The binder covers a largely helical surface of a DDE domain-containing protein from Pseudomonadota, where a hydrophobic patch is bordered by lysines, arginines and exposed backbone. All structures and outcomes here are computed, so experiments might show different effects on binding.

The target sequence is: MSLTKAPKRHRFPVSIISQAVWLYYRFNLSYRDVQEQLAFRGIILSHETVRKWCTKFALHFIDVIKKHERKPSDKWHLDEMALKINGEVFVLWRAVDSDGIELDIFLQKHRNKKSAIRFLSRLLGTYPAPRVIVTDKLKSYVKPIQFMCRKADHRTHKRLNNRIENAHQPTRRKEKCLIKFKSAPGVQRLLSLMGKVRNIFSVEVSRYKNKAPDQRFAFAAAKTIWLEAALELLSV

The starting design, a 72-residue minibinder, is: QEEEELDENSPEQLLKDLAPMIPVLIKVFLQENAGNESLTDEDKLKGMLQIAKEAAEFFFDDSDDDDDEAQQ

Here is the predicted structure of the unmutated complex.
């Protein structure tokens, strides 16, 4: 299988397409920044082409990364943050496990009971119920957790939220760019892939856990998953 | 799926919200009772029907806590 092949209806090899997508979602780069980095290597294309690839292929890369994810730990941290999208305020719901792996994000309009039910339904539909759920202070979680995760130990401690605050930082850095988006579905895809990319490429978990694996080994494993996803773009 | 789904309280949207909840709750119920050989298939079916009823009642119960994002 060759990374030099182009997918159907594309003029560029999957190696170039996947690298453009990776740069955009892994780092805090604009589409024009990605275009410039590729141009430095002699690869000439428009930032609109980068945008189209990132939009078109985000869900594919999300799906492949999900297949390779290990089971999450049984302790989840849930929180929310406000985001503006095209002048309208939304609430981004986020879940992170005890190892810093982002389990899910979900963009909704409210911090109410129904929003908590929707988010828990997504999590419990994907993963086994956790032993512990940590939330900050939002009362809207109390009854949904009791009803949907009745065996889970629900903890509410402000100091336990430091881990999820670190997971919010990449979103805050991208928030300026989110003003350009006109739809919540577009932002949902963007933040979902950013989170999945950070799950396999970030070394922040090893910093807190003092894990033994060499950072080079961890990066090589993540790159293998990413290139597998790129090669799958050749399949029809 | 032509519509924007702007109204979070339309009957169609409320059903979409409730629909994913029920299978999750049923899965948890069946897991919790997988080793309970004293339950008949009829008992399990009654349990699943009760879960669906309680989920709907819970979901539509607006006496919840002041989650006051609704802007008053």
């Amino acid at each position: 299988m060759s990374l030099t092949k182009a997918p159907k209806r594309h003029r560029f090899p999957v190696s170039i397409i996947s690298q453009a997508v990776w740069l955009y979602y892994r780092f805090n780069l604009s589409y024009r920044d990605v275009q410039e980095q590729l141009a430095f290597r002699g690869i000439i294309l428009s930032h609109e082409t980068v945008r189209k690839w990132c939009t078109k292929f985000a869900l594919h890369f999300i799906d492949v990364i999900k297949k390779h994810e290990r089971k999450p730990s049984d302790k989840w941290h849930l929180d929310e943050m406000a985001l503006k999208i095209n002048g309208e305020v939304f609430v981004l719901w986020r879940a992170v496990d005890s190892d810093g792996i982002e389990l899910d994000i979900f963009l909704q309009k409210h911090r109410n009971k129904k929003s908590a039910i929707r988010f828990l339904s997504r999590l419990l539909g994907t993963y086994p119920a956790p032993r512990v759920i940590v939330t900050d202070k939002l009362k809207s979680y109390v009854k949904p957790i009791q009803f949907m995760c009745r065996k889970a130990d629900h903890r509410t401690h402000k100091r336990l939220n430091n881990r999820i605050e670190n997971a919010h930082q990449p979103t805050r850095r991208k928030e300026k760019c989110l003003i350009k988006f006109k739809s919540a579905p577009g932002v949902q895809r963007l933040l979902s892939l950013m989170g999945k990319v950070r799950n396999i490429f970030s070394v922040e978990v090893s910093r807190y856990k003092n894990k033994a694996p060499d950072q080079r080994f961890a990066f090589a494993a993540a790159k293998t998953i990413w290139l597998e996803a790129a090669l799958e773009l050749l399949s029809v | 799926q032509e519509e924007e789904e702007l109204d979070e309280n339309s009957p169609e949207q409320l059903l979409k919200d409730l629909a994913p909840m029920i299978p999750v709750l049923i899965k948890v119920f069946l897991q919790e009772n997988a080793g309970n050989e004293s339950l008949t298939d009829e008992d399990k079916l009654k349990g699943m029907l009760q879960i669906a009823k309680e989920a709907a009642e819970f979901f539509f119960d607006d006496s919840d806590d002041d989650d006051d994002e609704a802007q008053q």

Each step makes substitutions in the best design so far. Provided F58S/F59L is present, the binder's hold on the target is predicted to loosen. In binder helix 2, F58 originally lies against target K113, I117, K143, P144 and F147, and its neighbour F59 against target K114 and I117. The variant cannot be placed reliably on the target. Losing both rings plausibly leaves the patch poorly covered, though their separate effects are unknown.

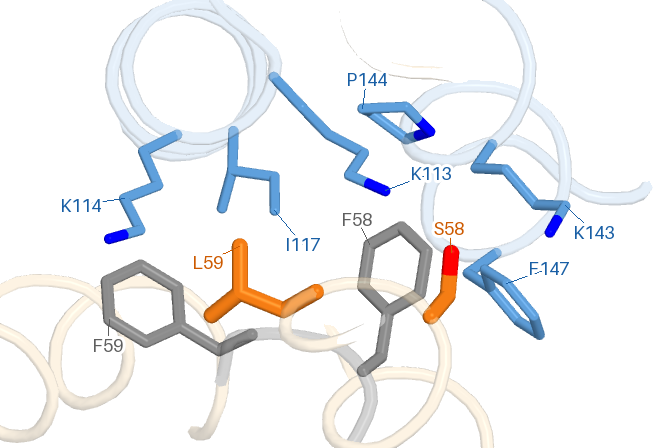
F58S/F59L is shown near target I117, P144 and F147, with old side chains gray, new ones orange and target residues blue. Here and below, any dashes link polar atoms that lie close in one sampled model; only those that persist from model to model count as bonds in the text.

With L25R/E32S/D67Y, the binder likely ranks below the starting design. In helix 1, L25 had touched target F147 and M148, and E32 had formed a salt bridge with target R150, while D67 in helix 3 only grazed the surface. No dependable binding geometry emerges. Putting a charge against nonpolar side chains is one possible cause.

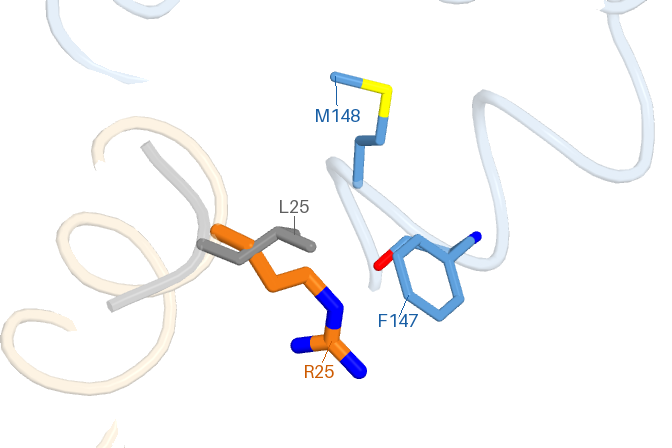
L25R is shown beside target F147 and M148.

The F58V/D67Y step also yields a binder predicted to be looser, with no trustworthy placement. Valine keeps binder position 58 hydrophobic but may be too short to replace the ring's contacts. D67Y could also contribute.

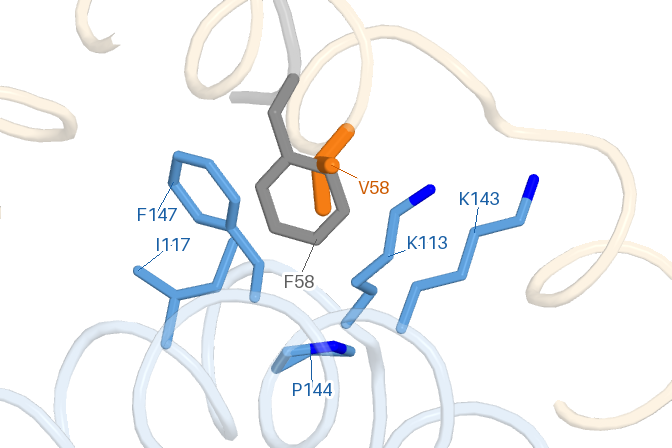
F58V is shown among target K113, I117, P144 and F147.

When E54Q/E69D is introduced, modelled binding is essentially unchanged, and the starting design is kept. Binder Q54 rests on target F147 as the glutamate did, suggesting that this contact needs no charge. The shorter D69 mostly withdraws from target H110 and R111, and binder A55 leaves target F147, without evident cost.

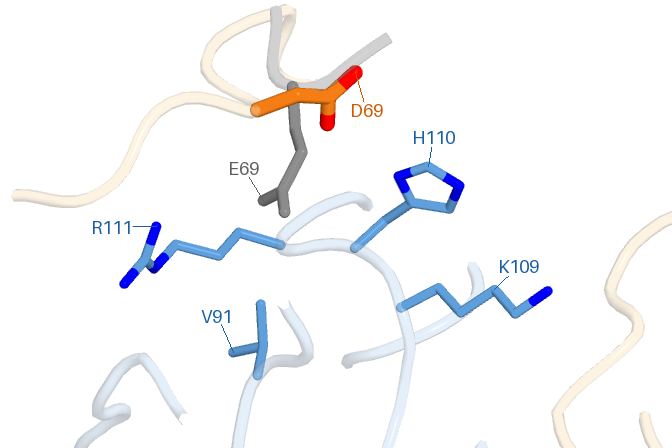
E69D is shown near target H110 and R111.

For the D64W variant, the interface is expected to bind no differently, so the substitution is set aside. Binder D64 has no steady partner, whereas tryptophan reaches target K113, K143 and P144. The salt bridge from binder E32 to target R150 disappears, which may offset the added packing.

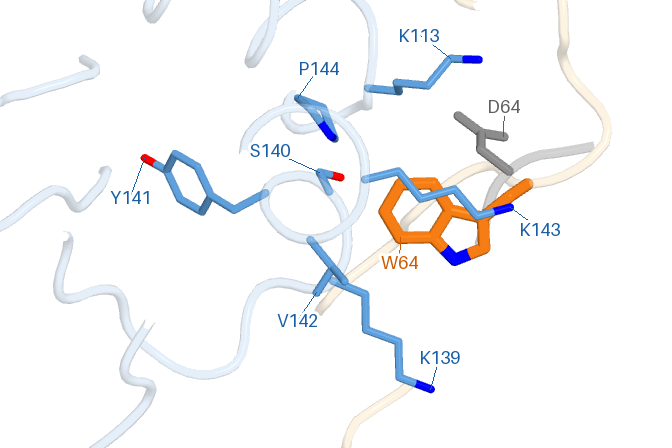
D64W is shown with target K113, K143 and P144.

Predicted binding with L6Y/E32V/F59Y worsens, and the binder's position becomes uncertain. Binder L6 had no lasting contact. Valine at 32 cannot pair with target R150, and tyrosine at 59 adds a hydroxyl to a ring that lay against target K114 and I117. Either could be costly, but this step does not separate the substitutions.

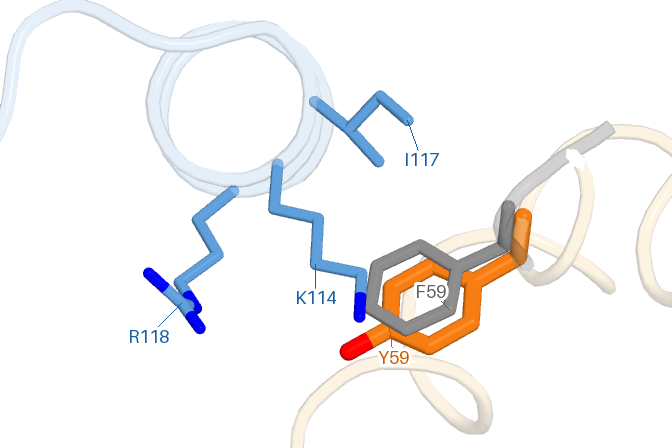
F59Y is shown beside target K114, I117 and R118.

Provided L25Q/F58E is present, the binder's hold is expected to loosen. Both original side chains touch target F147, and their replacements give no credible complex. Polar and charged groups pay a penalty for shedding water, which a hydrophobic patch probably cannot repay.

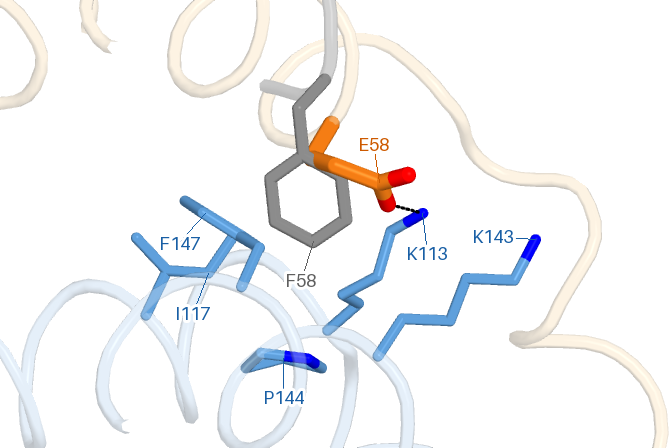
F58E is shown among target I117, K143, P144 and F147.

With L14D/V24I, the binder likely ranks far above the starting design, and both substitutions are carried forward. Binder L14 only brushed target K114, whereas D14 forms a salt bridge with it. Binder I24 keeps valine's contact with target L124 and adds S121 and G125. Further along helix 1, V28 and Q31 now meet target A129, and E32 trades its salt bridge with target R150 for a backbone hydrogen bond to K151. Charge pairing and a resettled helix may both help, but neither substitution is tested alone.

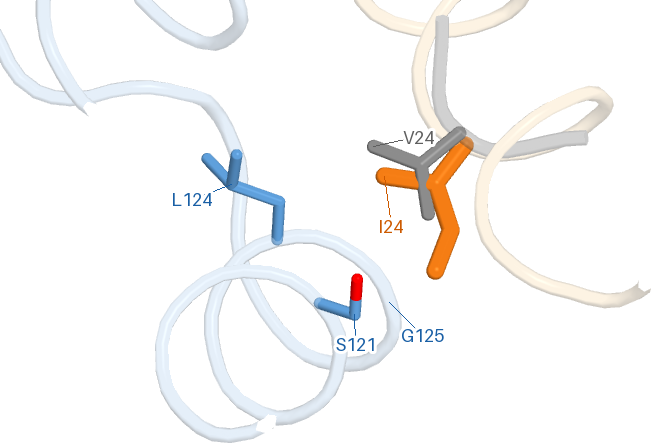
V24I is shown against target S121, L124 and G125.

The Q31Y/E54W step gives a binder predicted to be far looser than the best design so far. In that design, binder Q31 lies on target P128 and A129 and hydrogen-bonds to the A129 backbone, while binder E54 touches target F147 and pairs with R150. The variant has no reliable pose, perhaps because bulky rings disrupt these polar interactions and crowd the interface.

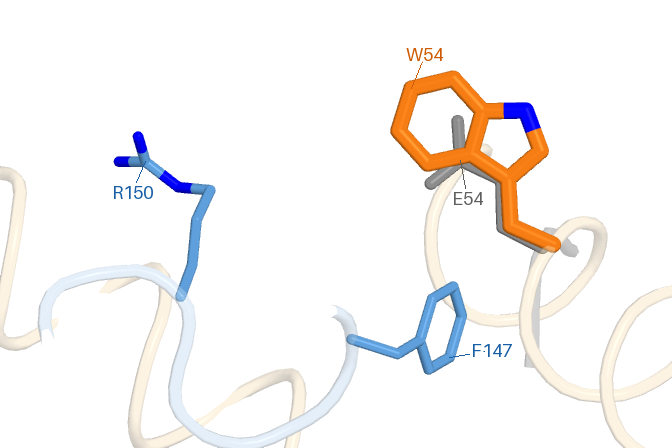
E54W is shown beside target F147 and R150.

When Q13R/E69D is introduced, computed binding stays about the same, and the pair is not kept. Binder Q13 scarcely reached target R118; arginine packs against it but brings like charges together. Binder position 69 loses its hydrogen bond to target H110, while binder K27 gains one to the backbone of target G125. These effects may cancel.

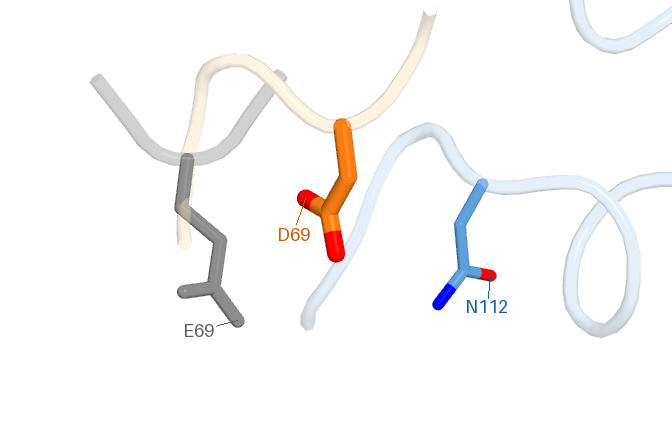
E69D is shown near target N112, with the old binder laid onto the new pose.

For the Q1N/N9G/P20R variant, the interface is predicted to bind better, making this the best design so far. None of these binder positions touches the target steadily before or after the step. Elsewhere, binder K27 gains a hydrogen bond to the target G125 backbone, while M21 loses contact with target F147 and I24 with target G125. The contacts do not clearly explain the gain. Removing a proline may stabilize helix 1, but that substitution is not isolated.

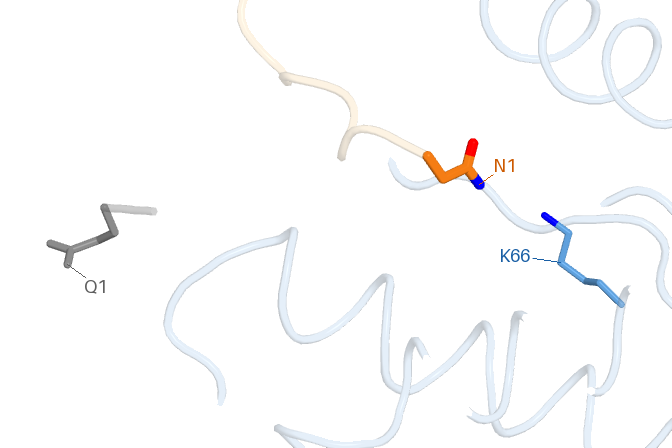
Q1N is shown near target K66, with the old binder laid onto the new pose.

Modelled binding with I24A improves, and the alanine is retained. Though smaller, it still touches target S121 and L124. Binder M21 regains target F147 and binder K27 adds a hydrogen bond to the target Y127 backbone, although E32 loses its backbone bond to target K151. Alanine favors helices and may let this one sit closer. Its advantage suggests that the earlier L14D/V24I gain need not reflect extra bulk at 24.

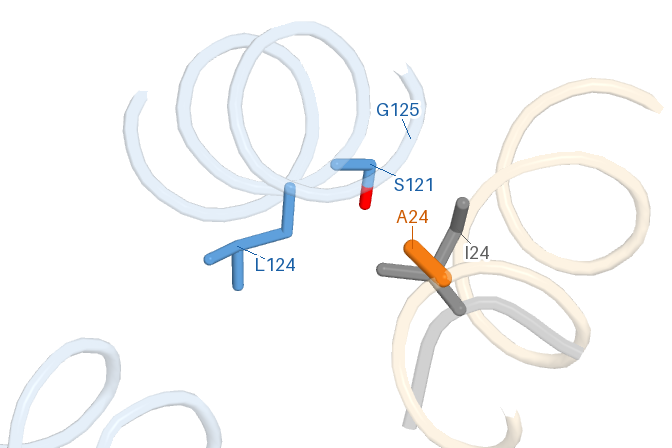
I24A is shown against target S121, L124 and G125.

With E2Q/D64H present, the binder's grip is expected to stay level, and neither substitution is adopted. Binder E2 had formed a salt bridge with target R122, and D64, by this stage, with target K113 and K143. Neither replacement finds a steady partner, while binder E5 picks up target P185. Such peripheral charge pairs may be worth little because water competes for them.

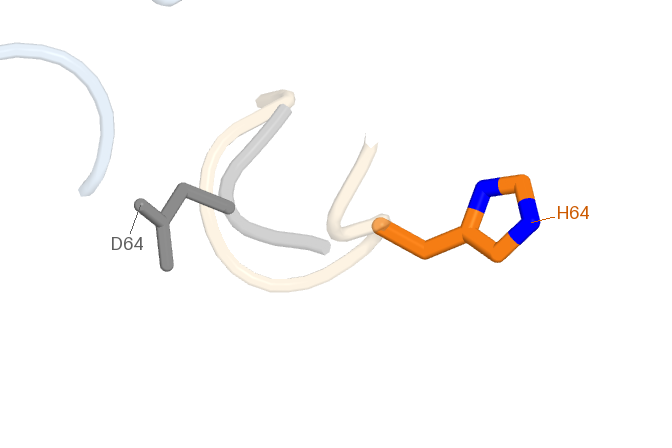
D64H is shown with the old binder laid onto the new pose and no target residue close enough to draw.

With D17N/E69Q, the binder likely ranks below the best design so far. Binder N17 still touches target R118 but lacks aspartate's salt bridge, and Q69 gives up a hydrogen bond to target N112. Binder L6 also leaves target F106 and R118, though E32 pairs again with target R150. Because earlier substitutions at 69 were tolerated, the charge at 17 is the likelier cause, but those substitutions kept an acid at 69.

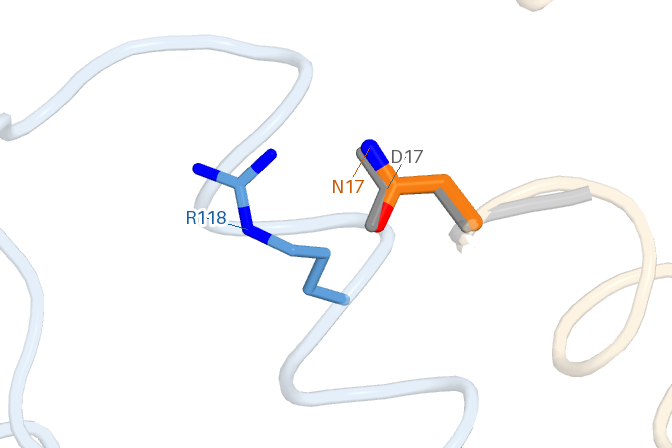
D17N is shown beside target R118.

The V28D/Q31W step produces a binder computed to be looser. Binder V28 had nestled against target L124 and A129, whereas aspartate hardly reaches A129. Binder W31 keeps target P128 but loses the hydrogen bond to A129. Binder K27 also loses its bonds to the target L124 and Y127 backbone, and A24 leaves target S121, although E32 gains a salt bridge with target K151. A charge on a nonpolar site, with a large ring nearby, plausibly unseats this stretch of helix.

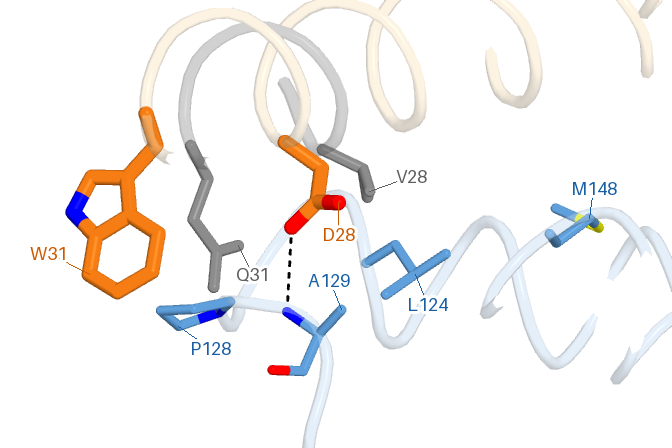
V28D/Q31W is shown with target L124, P128, A129 and M148.

When Q31R/D65N is introduced, predicted binding is essentially unchanged, so the pair is dropped. Binder R31 stays on target P128 and hydrogen-bonds to the backbone of Y127 instead of A129, perhaps compensating as binder K27 releases target L124 and Y127. Binder position 65 loses only a glancing contact with target K113.

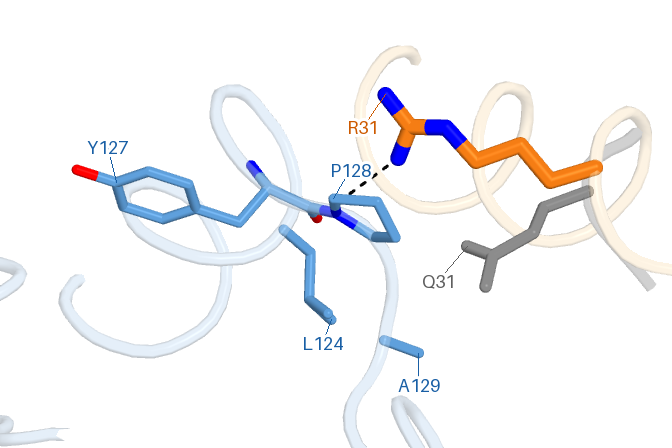
Q31R is shown near target Y127, P128 and A129.

The best design overall carries Q1N/N9G/L14D/P20R/V24A and is predicted to bind far better than the start, with a confidently modelled interface. Its sequence is: NEEEELDEGSPEQDLKDLARMIPALIKVFLQENAGNESLTDEDKLKGMLQIAKEAAEFFFDDSDDDDDEAQQ

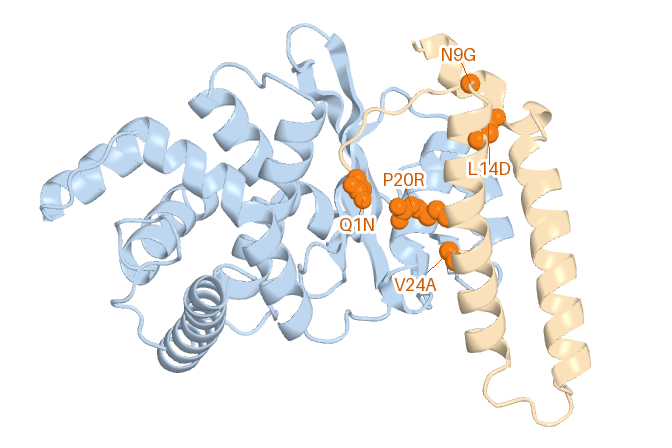
The final complex is shown with the target pale blue, the binder pale orange and side chains that differ from the start as orange spheres.

The predictions favor a hydrophobic centre, with binder M21, L25, F58 and F59 covering the patch around target I117, P144, F147 and M148. Beside it, they prefer alanine to isoleucine at binder position 24 and support a nonpolar V28 against target L124 and A129. Flexible hydrogen-bond donors at binder 27 and 31 appear to suit the target backbone from L124 to A129, as do acids at binder 14 and 17 facing target K114 and R118. Binder positions 64 and 69 seem more forgiving.

The substitutions to avoid, inferred from steps that changed several positions together, are polar or charged residues at binder 25 and 28, small or charged replacements for F58, departures from phenylalanine at 59, large aromatics at 31 and 54, and loss of the charge at 17.